Client: How does my starting minibinder sit on its target, the NUDIX-family ADP-ribose pyrophosphatase YjhB from Actinomycetes?

The binder is: MKKYLRESTLMGLDNLADYEGVELIVQTSKGKLLKKKFPKVDKKAVLEALDEIEKKGIEIVHVSFEPLKPKQ

The target is: MGSDRPAARVVCLDRDGRVLLLHWYDRVSGTTVWEPPGGGLDPGESPIEAARRELAEETGLDAGAVLDGPVTVERDFTWLGVRYVKTEPFFLARFAAARPDVAPRALTEEERGAYLGHLWAEELPGENLEPPELAAVVEELTRRDRR

Predicted starting complex, target first:
Amino acid sequence: MGSDRPAARVVCLDRDGRVLLLHWYDRVSGTTVWEPPGGGLDPGESPIEAARRELAEETGLDAGAVLDGPVTVERDFTWLGVRYVKTEPFFLARFAAARPDVAPRALTEEERGAYLGHLWAEELPGENLEPPELAAVVEELTRRDRR
Amino acid sequence: MKKYLRESTLMGLDNLADYEGVELIVQTSKGKLLKKKFPKVDKKAVLEALDEIEKKGIEIVHVSFEPLKPKQ
């Protein structure tokens, strides 16, 4: 997405605590990036409604698994030559299966032109990860959920 | 091979068409990552490699790619 519109993201955990990462190619920078599912809010959407819709559209996973109580993350990233500095809520979703099937259902044209695949990560990548502090976000979300 | 896996594979390769080659990354149902480098972005060769993995009884959960060397 090439705008300053608000966005919401979803940290998906499988049965064994693996984190779902989508893999994208930035044709302007020539780099790849791993990130959780998510995207911009449609007009009139709350952040959790957008998180649920984007999860279903990008992964086919159950939107009902998205829990309220997000962690707010400060973002500073460049995508397709445009720098974005904003905050985004990151929601938690838990799934009972190990590595449940992921099948994008409704990628936009921009997303289709960048998508490389996905990974249920046991260890987060050391580079090309957005946000780079994702491990701390996952830890905070799981800490809050245990309360 | 699951239909969405084939579609995802072809989509990823299309997005890297400006490179000389790709590294295929396969995650199996047991969590193991299998990696194979292809000196050319060759859809047929990649799909055949995935078929060979499945013929050995290995279930593929997901596929992704890393680009190798941009075209000169």
């Amino acid at each position: 997405m090439g705008s300053d519109r608000p966005a919401a993201r979803v940290v998906c955990l499988d049965r064994d605590g693996r984190v779902l990462l989508l893999h994208w190619y930035d044709r302007v920078s020539g780099t790849t990036v791993w990130e959780p599912p998510g995207g911009g809010l449609d007009p009139g959407e709350s952040p959790i409604e957008a998180a649920r819709r984007e999860l279903a559209e990008e992964t086919g996973l159950d939107a009902g698994a998205v829990l309220d109580g997000p962690v707010t993350v400060e973002r500073d990233f460049t995508w397709l030559g445009v720098r974005y500095v904003k905050t985004e809520p990151f929601f938690l979703a838990r799934f009972a299966a190990a590595r449940p099937d992921v099948a994008p259902r409704a990628l936009t044209e921009e997303e289709r032109g960048a998508y490389l695949g996905h990974l249920w990560a046991e260890e987060l990548p050391g580079e090309n990860l957005e946000p780079p502090e994702l491990a701390a976000v996952v830890e905070e979300l799981t800490r809050r959920d245990r309360r | 091979m699951k239909k969405y896996l084939r579609e995802s594979t072809l989509m990823g390769l299309d997005n890297l068409a400006d490179y000389e080659g790709v590294e295929l990354i396969v995650q199996t149902s047991k969590g193991k990552l299998l990696k194979k480098k292809f000196p050319k972005v060759d859809k047929k060769a990649v799909l055949e490699a995935l078929d060979e993995i499945e013929k050995k009884g290995i279930e593929i959960v997901h596929v992704s790619f890393e680009p190798l060397k941009p075209k000169q």

Consultant: Every structure and change in binding here comes from computation, with nothing measured at the bench. The binder's first helix lies against target residues D101, A103, L107 and R112 to L116. Its third strand runs along the target's L116 to L119 and reaches H23 and T32, while its first strand meets R99 and W120.

Client: What about F65L? In the binder's third strand, F65 hydrogen-bonds through its backbone to target H23.

Consultant: This substitution is predicted to improve binding, and the mutant becomes the current lead. L65 keeps that bond and adds a backbone-to-backbone one with target L116. Leucine may let the strands pair more closely.

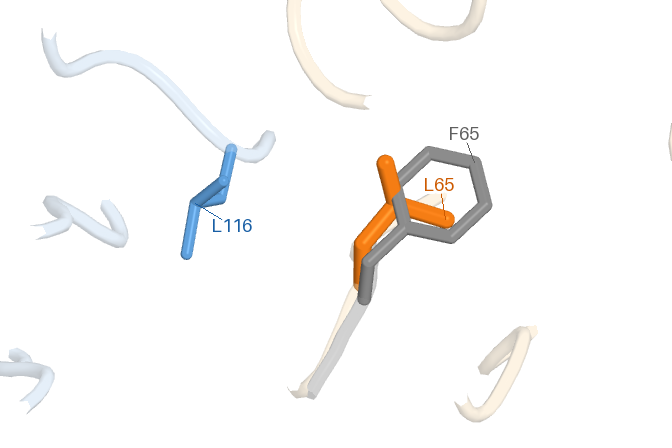
F65L beside target L116, with the old side chain gray, the new one orange and the target blue. The close-ups each come from a single predicted structure, whose polar contacts are dashed; the description keeps to bonds found in a majority of the models.

Client: And N15H, H62F and S64T together? Helix residue N15 bonds to the target backbone at R112 and Y115. In the third strand, H62 contacts target R99, D101, H118 and W120, and S64 bonds to target H23 and L116.

Consultant: They are predicted to impair binding severely, and no reliable pose emerges. Lost hydrogen bonds could be responsible, but no single substitution can be blamed.

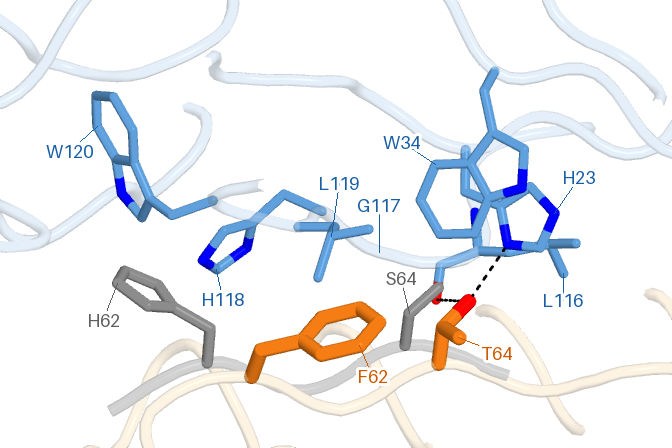
H62F and S64T near target H23, W34 and L116 to W120.

Client: How about L5I, N15R and E66D? The helix's L5 grazes target H118, N15 makes those backbone bonds, and third-strand E66 bonds to target H23 and T32.

Consultant: The combination is predicted to impair binding greatly. The binder's placement is too uncertain to suggest a cause.

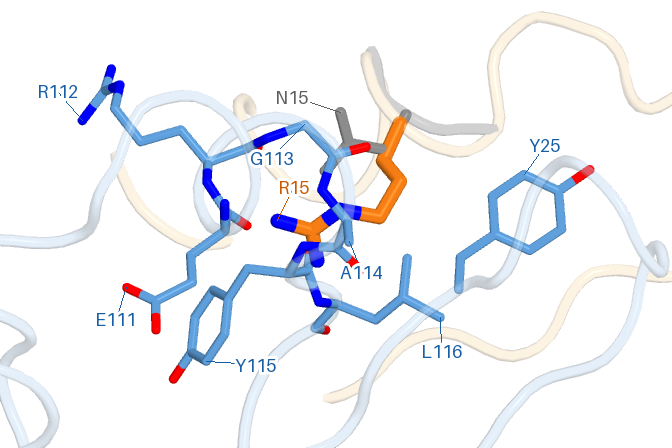
N15R laid onto the earlier pose, near target Y25 and E111 to L116.

Client: What does H62I do alone, replacing the histidine among target R99, D101, H118 and W120?

Consultant: It is predicted to impair binding sharply, leaving no dependable pose. Isoleucine's side chain cannot hydrogen-bond, and its branching near the backbone may crowd this site.

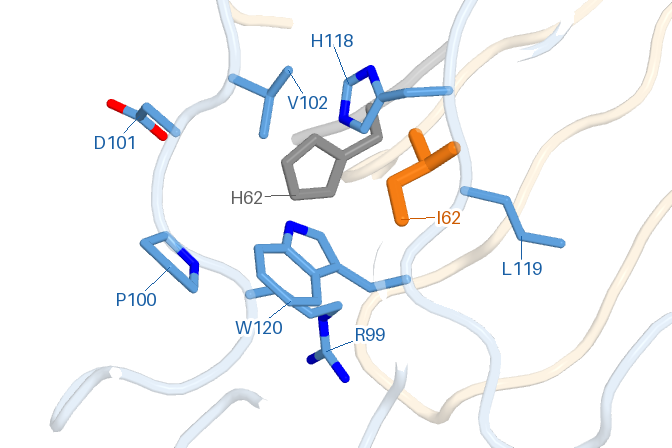
H62I amid target R99 to V102 and H118 to W120.

Client: And E66N, where the glutamate bonds to target H23 and T32?

Consultant: Predicted binding is essentially unchanged, so the current lead stays. N66 only brushes those residues, suggesting that the bonds contribute little.

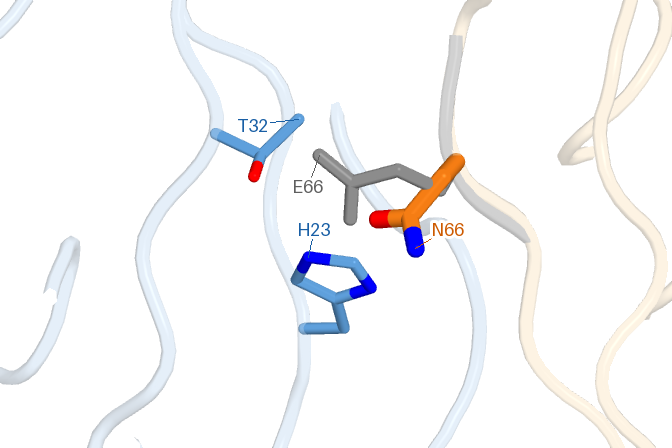
E66N beside target H23 and T32.

Client: Second-strand G31 just reaches target R99. What happens with G31Y?

Consultant: That is predicted to impair binding. The tyrosine finds no lasting contact, and binder H62 stops resting against target D101. Glycine may allow a backbone shape that tyrosine resists.

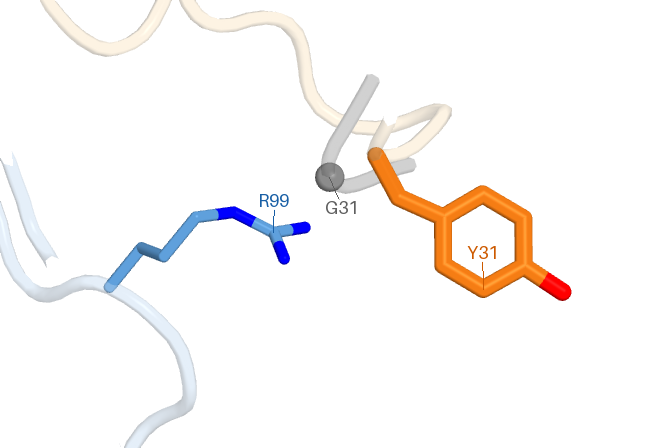
G31Y near target R99.

Client: What about H62D, at the histidine touching target R99, D101, H118 and W120?

Consultant: It is predicted to improve binding greatly, and it joins F65L in the current lead. D62 forms a salt bridge with target R99, bonds to H118 and the W120 backbone, and lies against H118 and L119. Binder Q27 and S29 lose hydrogen bonds, but a shorter side chain with a charge complementing the arginine apparently outweighs that.

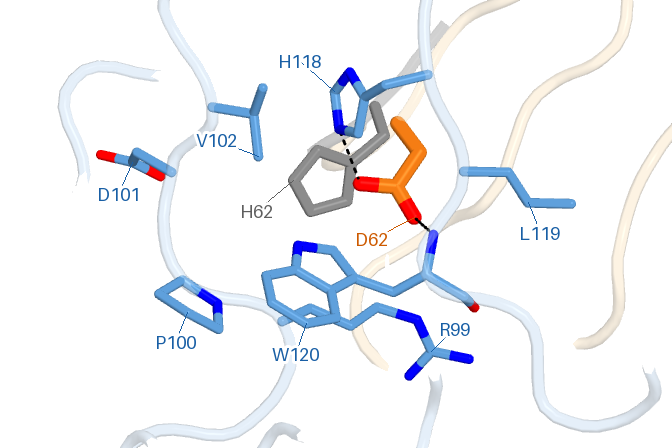
H62D with target R99, H118, L119 and W120.

Client: Suppose we combine L5A, L16Y and T28Y. L5 skims target H118, helix residue L16 sits against target Y25 and L116, and first-strand T28 grazes target R99.

Consultant: This mutant is predicted to impair binding severely and cannot be placed reliably. Tyrosine might overfill the space L16 occupies, though the other substitutions could also matter.

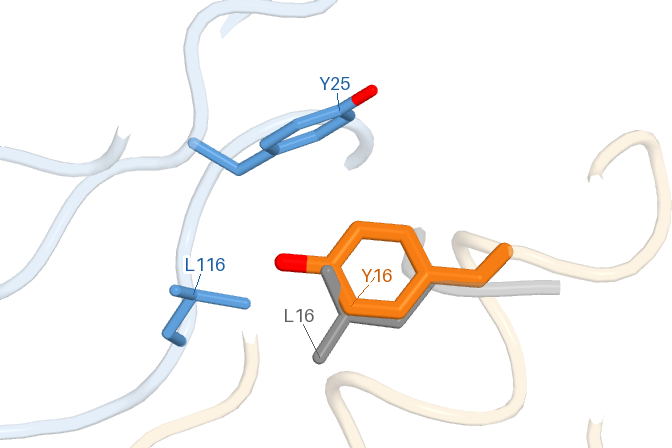
L16Y beside target Y25 and L116.

Client: And L5F alone, given that leucine's faint contact with target H118?

Consultant: The substitution is predicted to impair binding. F5 touches H118 just as faintly, so the contacts offer no explanation.

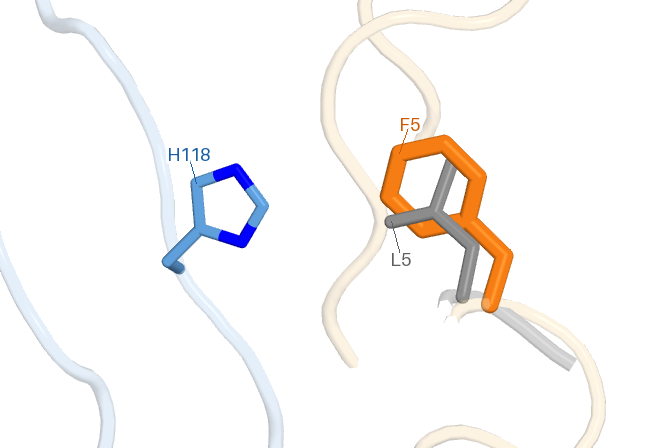
L5F near target H118.

Client: What of K2N, G12I and L16Y? Loop residue K2 forms a salt bridge with target D101, helix residue G12 brushes target Y115 and L116, and L16 meets target Y25 and L116.

Consultant: Together they are predicted to impair binding heavily. The binder shifts: N2 has no stable partner, I12 presses on target L116, and Y16 moves to target G117 and H118. Added bulk may displace the helix, but its effect cannot be separated from the lost salt bridge.

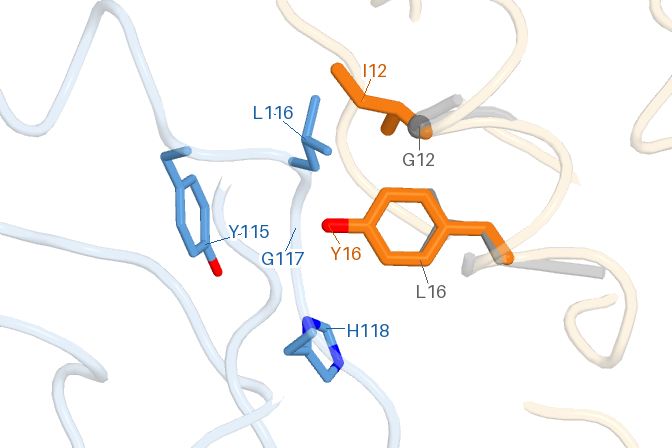
L16Y and G12I near target Y115 to H118, with the old binder laid onto the new pose.

Client: How does D62K fare? The aspartate pairs with target R99 and contacts H118 to W120.

Consultant: Reversing the charge is predicted to impair binding drastically, with no trustworthy pose. Lysine is probably too long, and R99 may repel it.

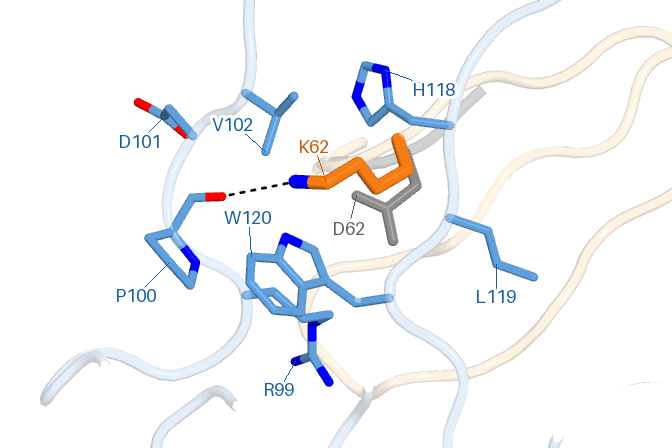
D62K among target R99, D101, H118 and W120.

Client: And T28I, where threonine scarcely reaches target R99?

Consultant: Binding is predicted to stay about level, and the current lead keeps threonine. I28 makes no persistent target contact, consistent with a peripheral position.

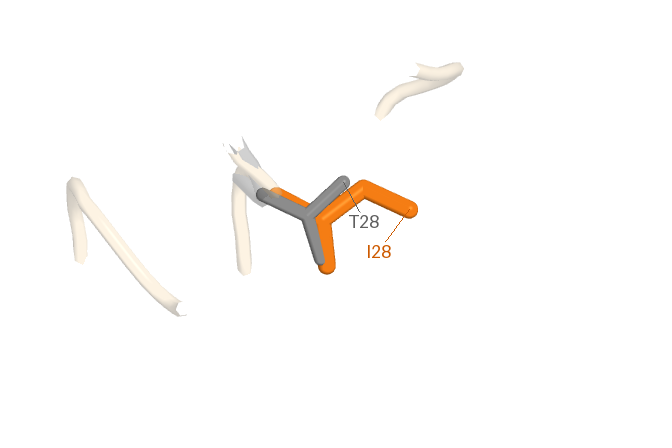
T28I, with no target residue close enough to draw.

Client: What about T28D at that same glancing contact with R99?

Consultant: Aspartate there is predicted to impair binding. It still only grazes the arginine, while binder Q27 and S29 regain hydrogen bonds, so the contacts leave this result unexplained.

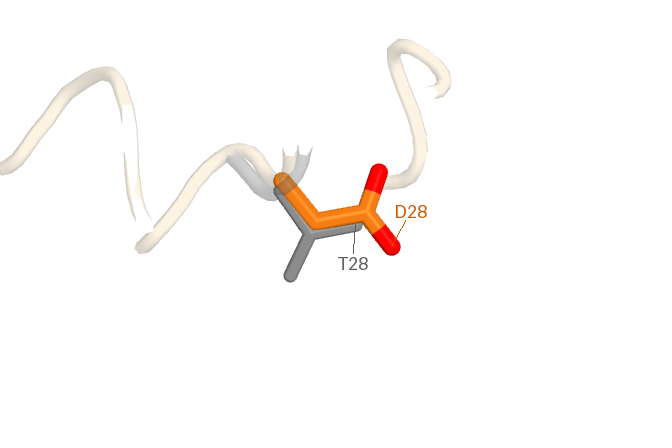
T28D, with no target residue within drawing range.

Client: What does L16T do to the leucine's contact with target Y25 and L116?

Consultant: It is predicted to impair binding. T16 loses Y25 and hardly reaches L116, so threonine seems too short and polar for this hydrophobic patch.

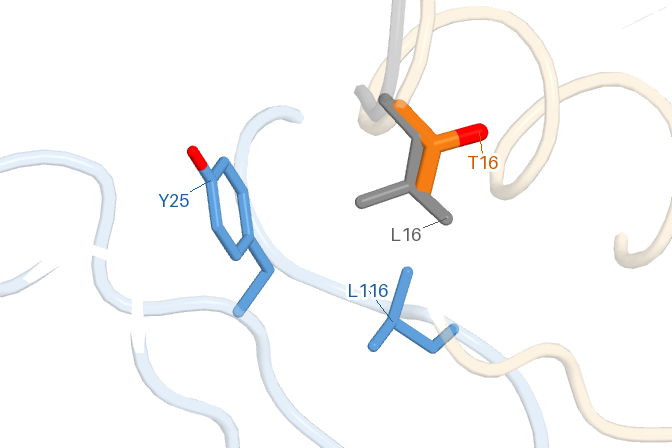
L16T beside target Y25 and L116.

Client: Consider S8T, Y19F and D62A. Helix residue S8 touches target Y115, loop residue Y19 bonds to target Y25 and the G30 backbone, and D62 engages target R99 and H118 to W120.

Consultant: This set is predicted to improve binding, and all three enter the current lead. T8 touches target P104 as well as Y115. F19 still leans on target Y25, and A62 on H118 and L119, without their former polar bonds. Binder Q27 and S29 recover bonds to target W120 and R99, respectively. Better packing may compensate for the lost salt bridge, though no substitution can be credited alone.

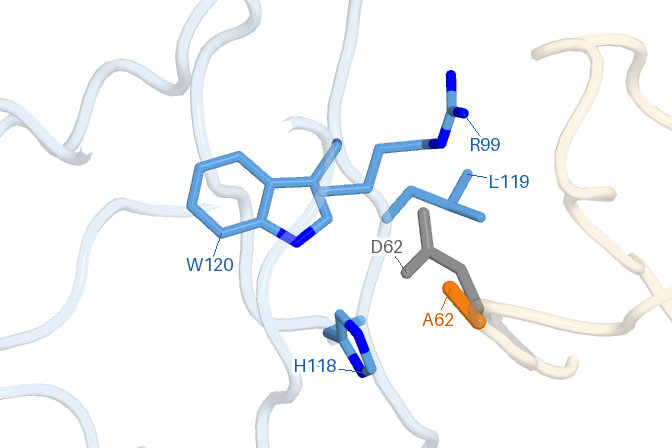
D62A with target R99 and H118 to W120.

Client: And A62Y, V63N and E66N along the third strand? A62 rests on target H118 and L119, V63 pairs backbones with H118, and E66 bonds to target H23 and T32.

Consultant: They are predicted to impair binding strongly. Y62 makes extensive contacts around target R99 to V102, yet N63 and N66 scarcely touch the target, and the backbone pairing with H118 and L116 disappears. E66N was neutral earlier, so the other two are likelier to have disturbed the strand.

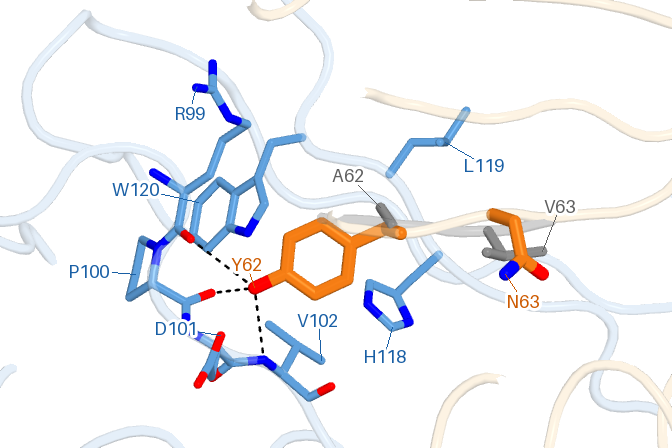
A62Y and V63N near target R99 to V102 and H118 to W120.

Client: What about Q27R? First-strand Q27 lies against target R99, L119 and W120 and bonds to the W120 backbone.

Consultant: Arginine is predicted to impair binding here. R27 retains only the R99 contact, which binder V61 loses. The missing hydrogen bond and neighboring positive charges are plausible causes.

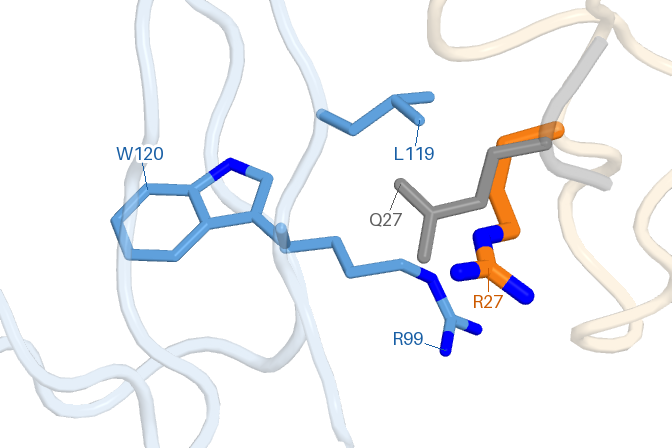
Q27R beside target R99, L119 and W120.

Client: Which design comes out best overall?

Consultant: The mutant carrying S8T, Y19F, H62A and F65L relative to the start. Together these are predicted to improve binding greatly, and the interface is modelled with confidence.

Its sequence is: MKKYLRETTLMGLDNLADFEGVELIVQTSKGKLLKKKFPKVDKKAVLEALDEIEKKGIEIVAVSLEPLKPKQ

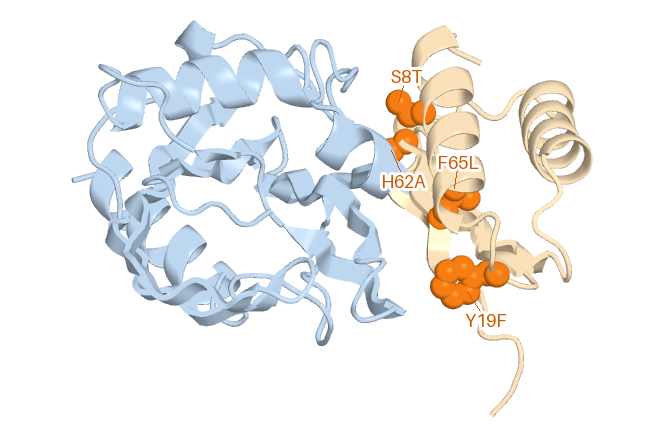
The final complex, with the target pale blue, the binder pale orange and side chains that differ from the start as orange spheres.

Client: So what does this target want from a binder?

Consultant: The predictions favor a third strand whose V63 and L65 pair backbones with target H118 and L116, while S64 bonds to H23. Binder position 62 does best when small: aspartate, or alanine alongside T8 and F19. Isoleucine and lysine fare poorly there, as do combinations containing phenylalanine or tyrosine.

They also favor hydrophobic L16 and F19 against target Y25, and neutral, polar Q27 beside R99 and W120. The best design has K2 and Y4 on target D101, and T8, M11 and N15 around Y115, though their individual contributions are not isolated. Avoid threonine at binder position 16, arginine at 27, aspartate at 28, and aromatic bulk at 5 or 31, and be wary of extra side-chain contacts that come at the expense of strand pairing.